The surface that the binder covers on its target, the ancillary SecYEG translocon subunit of Gammaproteobacteria, is built mainly from helices, with some loop, and mixes nonpolar, polar and charged side chains. The binder is a helical miniprotein of 92 residues.

Target sequence: MDVHASEKEQIESLKKWWKENGSSLITGALLGLSLIFGARAWMNWKDTQAENASNSYAVMQTALKQNDLEMVRNQASQLISQSSGSGYAVLAALVLAKLAVQDGELAAAQAQLEWALEHAKTPQLENIARSRLVRVLIDEKDYSQAAKVLAETTGVGEYQAIYAELEGDLAFAQGETASAAAAYRDALALLPATAPNVAYLRVKYENLAGKDAAAQ

Starting binder sequence: MSEELREEIMDTLYETLVAETGDEELARLMVRATAEEARGIDDYYDLIFAANLVAVDLVLEFELKKRRGREMTYEDIREIVKGEIEISQFLR

Predicted starting complex, target first:
């Protein structure tokens, strides 16, 4: 019996498995970890605070559907001030940040996203708040702080492609075309080939490659 | 988005909801409502984000109803899912 042939077949099987399953493993790990940790952390909050926060959140949802932005701001502010330990308060801070961006109030959006990041109880909410904070900081042209916030991400797993795209956006905003293209290529390599968001990311990448080609 | 990628996200959502509720039939209803309300979401990360928000709110509301001695109905599920999908689209 040829032990070396069996060993080589085992190694080749592992390589093949990784190539065929790598993308699906990343997708499954991203969503599965996100949902499990999120649900567990939020179930441990106080019953009274959870019920009050749930009620305020439902009112905020209805107000948003009706485009009653004053009521949205009132309920979100109440969630943040009176239910700061609730996951609904973190979601309310994300809503306030979005409204601030829509109003052109980027400093207010930054403050809400920093609050959301500080109070996030799950990696999923942390990554949502952090990625949006980086976007706002880039839009404010605070590239130093955007880079600092991005550098604090370690072992990001589920948000790896999103953070790679944000690295590209940060480099692009600073006129660092080669670094931006490299970061966008890294982000593209992390996405399933059939994902529709690949089309937008590819346009960003190809716009930089087109400029390089034209300059040559 | 391919139907295969949608199915992967929905399958992961199902397994999470079974683990958190302990109820396979309820989890299937939750996933069905989510898949129906999320049909208009074609961006891969937007669908993952929406599924995360939906799962969190569904599990929180499930636990609140359980503690009150109430059952979660399919209408409860649809209302929660619809509201969270709307929030996810606003937050894009």
């Amino acid at each position: 019996m040829d032990v070396h042939a069996s060993e080589k077949e085992q190694i080749e099987s592992l390589k093949k498995w990784w190539k065929e399953n790598g993308s699906s493993l990343i997708t499954g790990a991203l969503l599965g970890l996100s949902l499990i940790f999120g649900a567990r952390a939020w179930m441990n909050w106080k019953d009274t605070q959870a019920e009050n926060a749930s009620n305020s959140y439902a009112v905020m949802q209805t107000a948003l559907k009706q485009n009653d932005l004053e009521m949205v701001r009132n309920q979100a502010s109440q969630l943040i001030s009176q239910s700061s330990g609730s996951g609904y308060a973190v979601l309310a801070a994300l809503v306030l940040a979005k409204l601030a961006v829509q109003d052109g109030e980027l400093a207010a959006a930054q403050a809400q996203l920093e609050w959301a990041l500080e109070h996030a109880k799950t990696p999923q909410l942390e990554n949502i708040a952090r990625s949006r904070l980086v976007r706002v900081l880039i839009d404010e042209k605070d590239y130093s702080q955007a880079a600092k916030v991005l550098a604090e991400t370690t072992g990001v797993g589920e948000y790896q492609a999103i953070y790679a795209e944000l690295e590209g956006d940060l480099a692009f905003a600073q006129g660092e075309t080669a670094s931006a293209a490299a970061a966008y290529r890294d982000a593209l390599a992390l996405l399933p080939a059939t994902a529709p968001n690949v089309a937008y990311l590819r346009v960003k990448y190809e716009n930089l490659a087109g400029k390089d080609a034209a300059a040559q | 988005m391919s139907e295969e990628l949608r199915e992967e996200i929905m399958d992961t959502l199902y397994e999470t909801l079974v683990a958190e509720t302990g109820d396979e039939e309820l989890a299937r209803l939750m996933v069905r409502a989510t898949a129906e309300e999320a049909r208009g979401i074609d961006d891969y990360y937007d669908l993952i984000f929406a599924a995360n928000l939906v799962a969190v709110d569904l599990v929180l509301e499930f636990e609140l109803k359980k503690r009150r001695g109430r059952e979660m109905t399919y209408e409860d599920i649809r209302e929660i899912v619809k509201g969270e999908i709307e929030i996810s689209q606003f937050l894009r």

All structures and effects on binding described here are computed, not measured. Each mutant is built from, and compared with, the incumbent, the best design so far.

## Mutant 1: L60T and L64F

Both mutations lie in the binder's third helix, where Leu60 packs against target Trp42 and Tyr88, and Leu64 against target Glu51. Together they make predicted binding much weaker. No reliable pose emerges, so the new contacts are unknown. A smaller, polar threonine may leave a gap, or phenylalanine may crowd the interface.

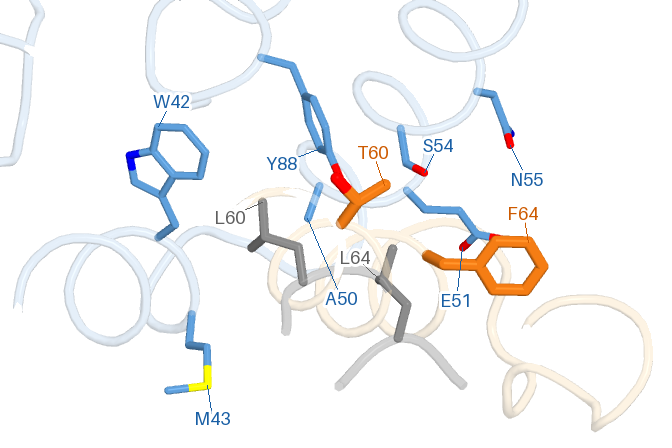
L60T and L64F, laid onto the earlier pose near target Trp42, Glu51 and Tyr88, with old side chains gray, new ones orange and target residues blue. Only one of the repeated predictions is pictured each time, with dashes for its possible hydrogen bonds; the discussion ignores those that don't recur across predictions.

## Mutant 2: L5E and E63L

Leu5, in the binder's first helix, rests on the target loop bearing Pro192, Thr194 and Ala195, while binder Glu63 lies against target Met43. Swapping in L5E and E63L is expected to leave a much weaker binder. Glu5 only grazes the loop, Leu63 finds no stable partner, and binder Met1 and Tyr44 lose loop contacts. A charge probably suits this largely nonpolar patch poorly, though E63L may contribute.

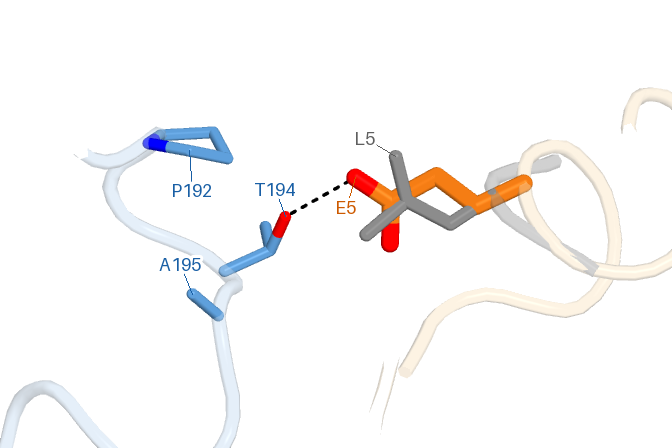
L5E beside target Pro192, Thr194 and Ala195.

## Mutant 3: Y45V and L91I

Tyr45, in the binder's third helix, packs against target Ala161, Ile162 and Leu191. Leu91, in its fourth, touches target Leu94 and Val95 and forms a backbone hydrogen bond with Arg132. Of the incumbent and this mutant, the better predicted binder is the incumbent. Ile91 keeps the leucine's contacts, but the pose shifts and Val45 settles against target Glu158, Tyr159 and Ile162. Valine seems too short to replace the ring.

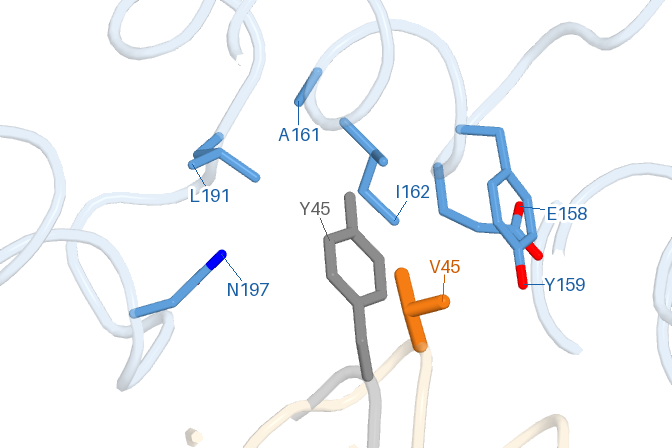
Y45V among target Glu158, Tyr159, Ala161, Ile162 and Leu191.

## Mutant 4: L64I and Q89G

Binder Leu64 lies against target Glu51, whereas Gln89, in the binder's fourth helix, has no lasting target contact. The two mutations make predicted binding much stronger, and the mutant becomes the incumbent.

Ile64 touches target Ala50 as well as Glu51, and Gly89 remains out of contact. Binder Arg68 gains hydrogen bonds to target Asn44 and Thr48, and binder Lys82 no longer sits near the like charge of target Lys65. Isoleucine's branching may seat the helix better, but glycine could also act indirectly by letting the backbone adjust.

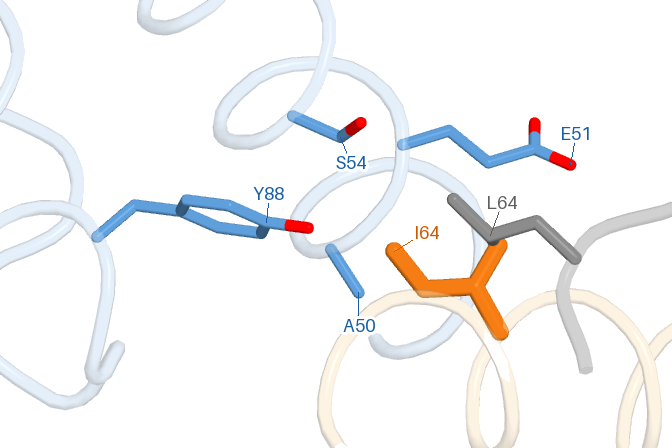
L64I beside target Ala50, Glu51, Ser54 and Tyr88.

## Mutant 5: I48V and R68Q

In the binder's third helix, Ile48 packs against target Glu158. Arg68 hydrogen-bonds to target Asn44 and Thr48, lies along Asp47 and forms a salt bridge with Glu51. Introducing I48V and R68Q gives a far weaker binder in the prediction. Val48 still reaches Glu158, but Gln68 makes only a hydrogen bond to Glu51, and binder Ile64 loses touch with that residue. Reduced coverage of this acidic patch is a plausible cost, as is the smaller side chain at position 48.

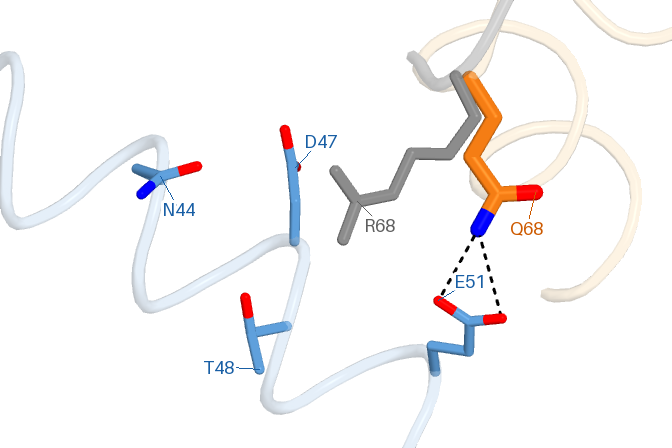
R68Q facing target Asn44, Asp47, Thr48 and Glu51.

## Mutant 6: Y45I and L60V

In the incumbent, Tyr45 contacts target Ala161, Ile162, Leu191 and Asn197, and Leu60 covers target Gly87 and Tyr88. Between the two designs, the prediction favors the incumbent by a wide margin. The pose shifts, Ile45 moves to target Glu158 and Tyr159, and Val60 merely brushes target Ser54 and Tyr88. Both replacements are shorter and branch near the backbone, so both probably lack the necessary reach.

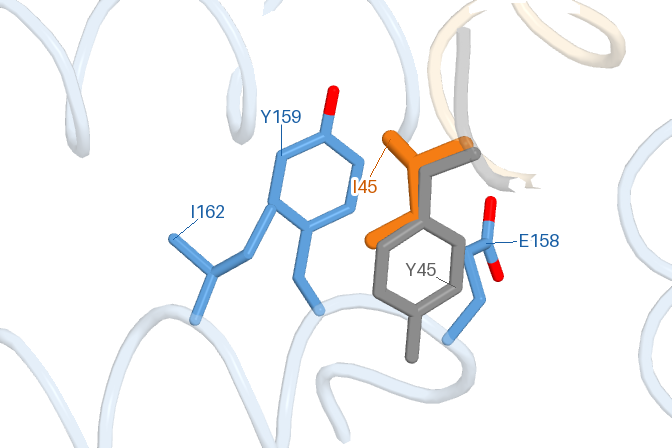
Y45I near target Glu158, Tyr159 and Ile162, with the old binder laid onto the new pose.

## Mutant 7: D57H and E84Q

Asp57, in the binder's third helix, hydrogen-bonds to target Tyr88. Glu84, in its fourth, packs against target Tyr57 and hydrogen-bonds to both Tyr57 and Gln61. These mutations make modelled binding stronger, and the new incumbent carries them alongside L64I and Q89G.

Binder His57 keeps the hydrogen bond and adds packing against both target tyrosines, while Gln84 retains only the bond to Tyr57. An imidazole ring offers a flat face as well as polar atoms, which may suit this aromatic patch. Removing two neighboring negative charges from the interface could also help.

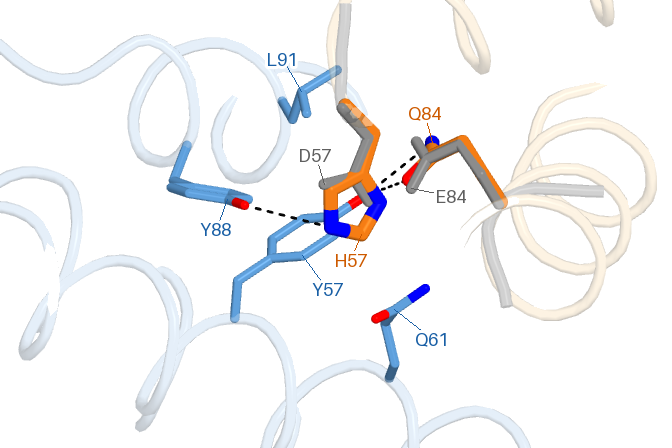
D57H and E84Q near target Tyr57, Gln61, Tyr88 and Leu91.

## Mutant 8: R67P and I87V

Arg67, late in the binder's third helix, forms a salt bridge with target Asp47, and Ile87, in the fourth, rests on target Gln61. Swapping in R67P and I87V is predicted to leave an about equally good binder, so the incumbent stays. Val87 preserves its contact, whereas Pro67 has none. The salt bridge appears dispensable, and proline may be tolerated because little helix remains beyond it.

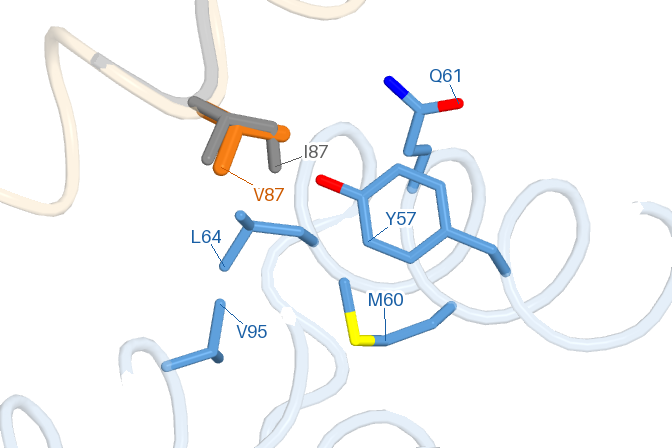
I87V beside target Tyr57, Met60, Gln61, Leu64 and Val95.

## Mutant 9: Y45M and R68Y

Binder Tyr45 reaches across target Ala161, Ile162, Leu191 and Asn197, and binder Arg68 engages the polar patch around target Glu51. Of the incumbent and the mutant, the incumbent is by far the better predicted binder. Met45 touches only Ile162, and Tyr68 only Glu51. A flexible nonpolar chain seemingly cannot replace the broad ring at position 45, although this pair alone cannot apportion the loss.

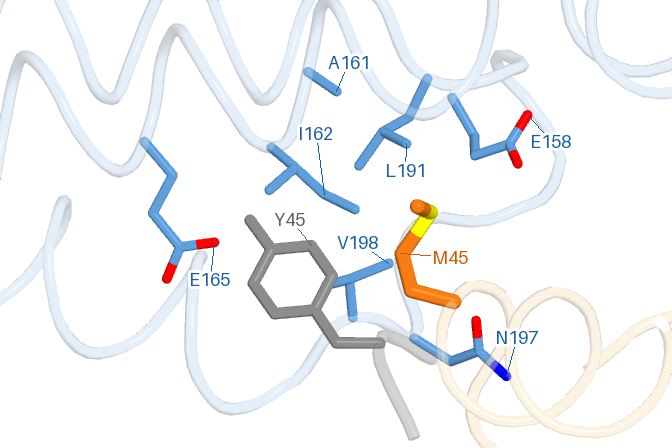
Y45M among target residues including Ala161, Ile162, Leu191 and Asn197.

## Mutant 10: F49M and E61Q

In the binder's third helix, Phe49 packs against target Ile128 and Arg132, and Glu61 hydrogen-bonds to target Ser54 and Tyr88. The mutations make no appreciable difference to predicted binding and are not retained. Met49 still covers Ile128, and Gln61 keeps both hydrogen bonds. Apparently neither the ring nor the negative charge is required.

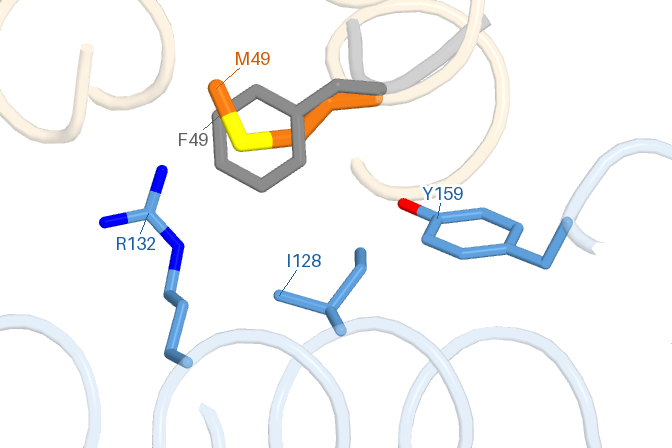
F49M near target Ile128, Arg132 and Tyr159.

## Mutant 11: F49L and R68Y

Here leucine replaces binder Phe49, over target Ile128 and Arg132, and tyrosine replaces binder Arg68, the partner of target Asn44, Asp47, Thr48 and Glu51. The swap is expected to leave the binder about as good as the incumbent, which stands. Leu49 holds on to Ile128, while Tyr68 lies along Asp47 and Glu51 and hydrogen-bonds to the latter. A long, polar side chain can seemingly serve here without a positive charge, which points to Y45M as the main liability in mutant 9.

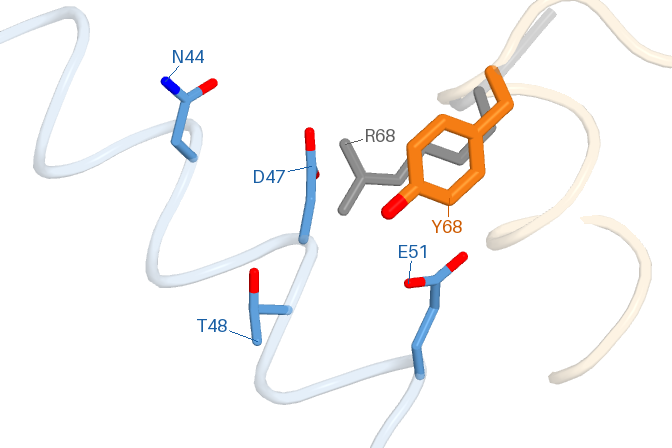
R68Y facing target Asn44, Asp47, Thr48 and Glu51.

## Mutant 12: I9Y and E61H

Ile9, in the binder's first helix, just grazes target Glu158, while binder Glu61 bonds to target Ser54 and Tyr88. Neither design is the clearly better predicted binder, and the incumbent remains. Tyr9 packs against Glu158 and hydrogen-bonds to it, but His61 scarcely reaches its two partners. The gain may offset the loss, or both may matter little.

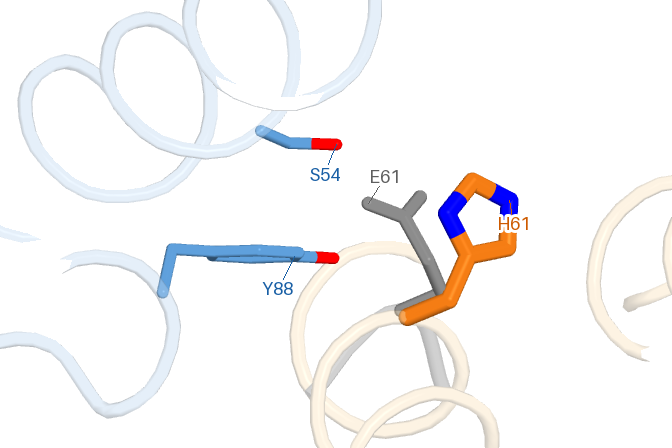
E61H beside target Ser54 and Tyr88.

## Mutant 13: D42E and R67K

Asp42, in a binder loop, lies at the edge of target Pro196, and binder Arg67 pairs with target Asp47. These mutations leave computed binding essentially unchanged and are not carried forward. Glu42 remains peripheral, and Lys67 touches Asp47 without a salt bridge, again suggesting that this ion pair contributes little.

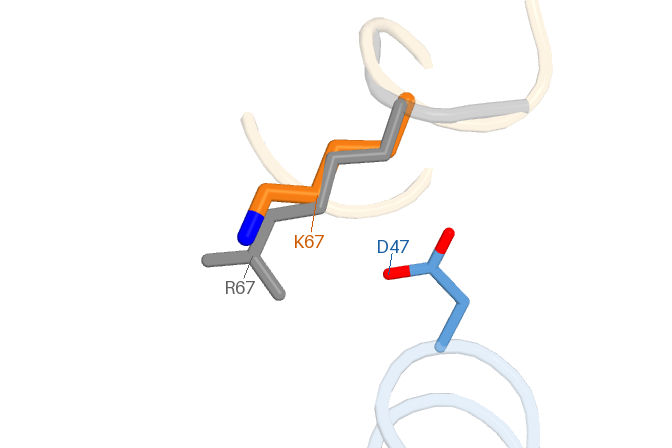
R67K beside target Asp47.

## Mutant 14: I48N and L91A

Binder Ile48 rests on target Glu158. Binder Leu91 packs against target Leu94, Val95 and Lys98, with its backbone bonded to Arg132. Swapping in I48N and L91A is predicted to leave a much weaker binder. Both new residues make only glancing contact, and binder Tyr44 slips off target Pro192 and Ala195. Lost nonpolar packing is the likely cause, but either site could be responsible.

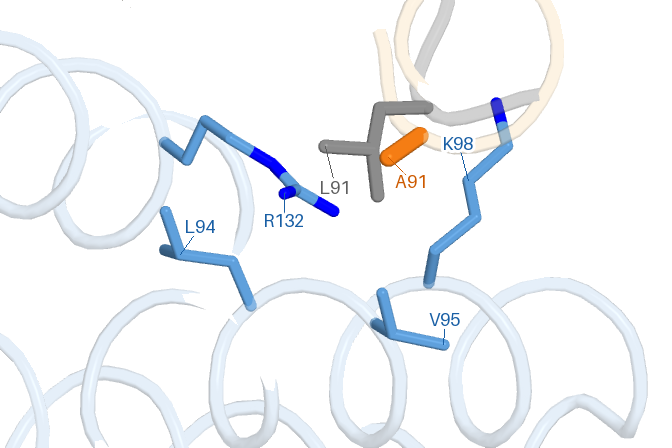
L91A near target Leu94, Val95, Lys98 and Arg132.

## Mutant 15: R70E and L91K

Arg70, in the loop after the binder's third helix, forms a salt bridge with target Glu51, and binder Leu91 sits against target Leu94, Val95 and Lys98. Of the two designs, the prediction prefers neither, so the incumbent is kept. Both Glu70 and Lys91 lack steady contact with the target, and the contacts do not readily explain why this costs nothing. Leu91 appears replaceable, which shifts suspicion in mutant 14 toward I48N.

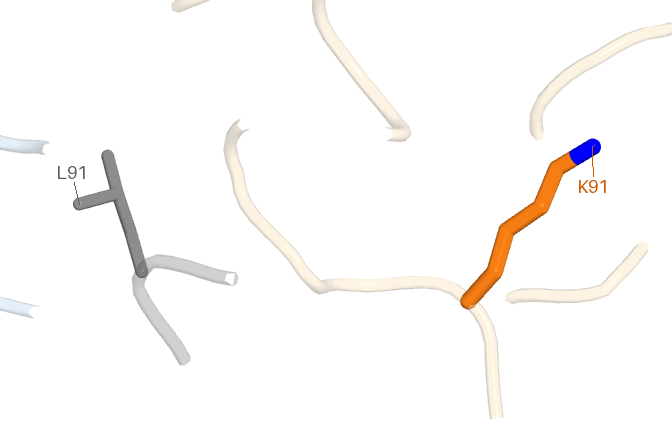
L91K with the old binder laid onto the new pose, where no target residue is close enough to be drawn.

## Mutant 16: I48L and Q84I

Binder Ile48 packs against target Glu158, and binder Gln84 hydrogen-bonds to target Tyr57. The mutations make predicted binding weaker. Leu48 touches both Glu158 and target Tyr159, but Ile84 cannot form the hydrogen bond and only skims target Gln61. Binder His57 also loses its bond to target Tyr88. The missing polar group at position 84 may be responsible, though altered shape at position 48 is also possible.

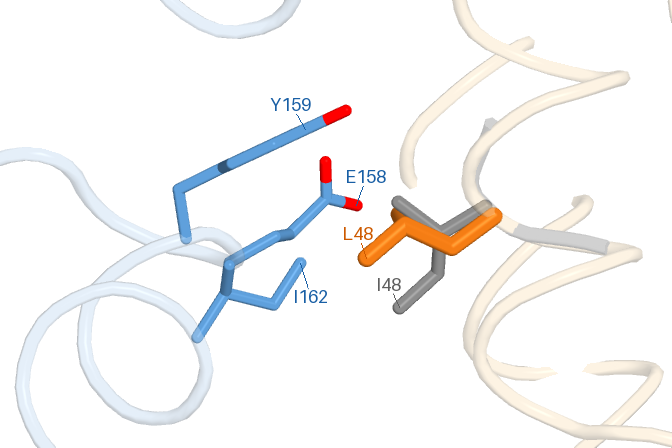
I48L beside target Glu158, Tyr159 and Ile162.

## Mutant 17: L5I and R92H

Binder Leu5 covers target Pro192, Thr194 and Ala195, and the terminal Arg92 forms a backbone hydrogen bond with target Lys98. Exchanging them for isoleucine and histidine is expected to leave an about equally good binder, and the incumbent stands. Ile5 keeps the same partners, consistent with a preference for nonpolar character. His92 makes a backbone bond with target Gln102 instead, an interaction that probably depends little on its side chain.

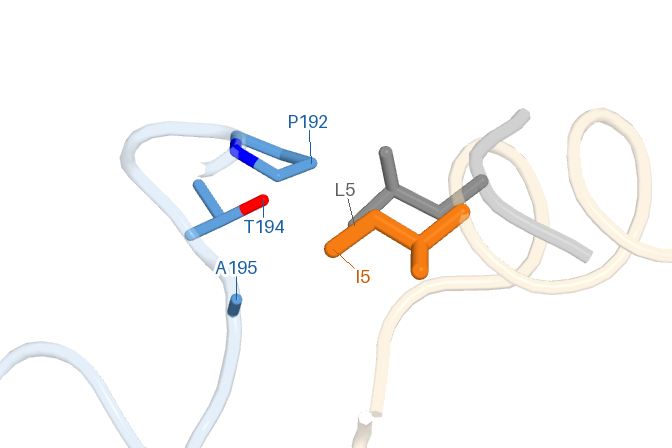
L5I against target Pro192, Thr194 and Ala195.

## What the predictions favor

The best design overall is mutant 7, which carries D57H, L64I, E84Q and Q89G and is predicted to bind much more strongly than the starting design, with a confidently modelled interface.

Final binder sequence: MSEELREEIMDTLYETLVAETGDEELARLMVRATAEEARGIDDYYDLIFAANLVAVHLVLEFEIKKRRGREMTYEDIREIVKGQIEISGFLR

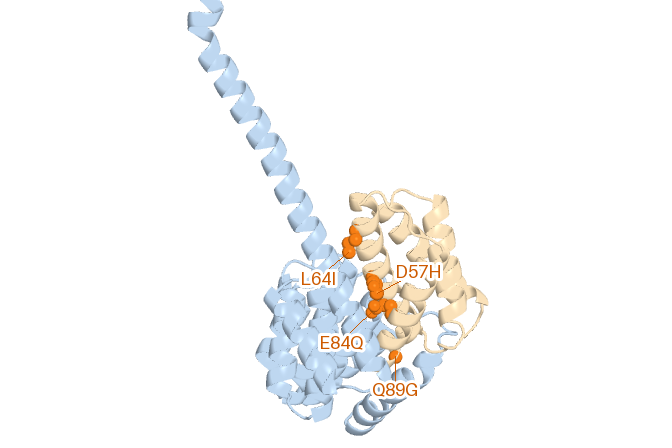
The final complex, with the target pale blue, the binder pale orange and side chains that differ from the start as orange spheres.

Because mutations come in pairs, each positional preference is an inference. The predictions favor a broad aromatic side chain, tyrosine, at binder position 45, against target Ala161, Ile162 and Leu191. They favor leucine at binder position 60, over target Gly87 and Tyr88, and isoleucine at 48, beside target Glu158. Every mutant that alters one of these positions fares worse. Binder position 5 suits leucine or isoleucine against the target's Pro192 loop.

Around target Tyr57 and Tyr88, the favored combination is binder His57, which both packs and hydrogen-bonds, with polar Gln84. Near target Ala50 and Glu51, it is binder Ile64, accompanied by Gly89 away from the interface, and a long polar residue at 68, either arginine or tyrosine.

Binder position 49 accepts several large nonpolar residues, while positions 61, 67, 70, 91 and 92 tolerate some substitution, and the salt bridges from 67 and 70 appear optional. The predictions argue against nonaromatic residues at binder position 45, short branched ones at 60 and a small polar one at 48, and more tentatively against a negative charge at 5, glutamine at 68 and a nonpolar residue at 84.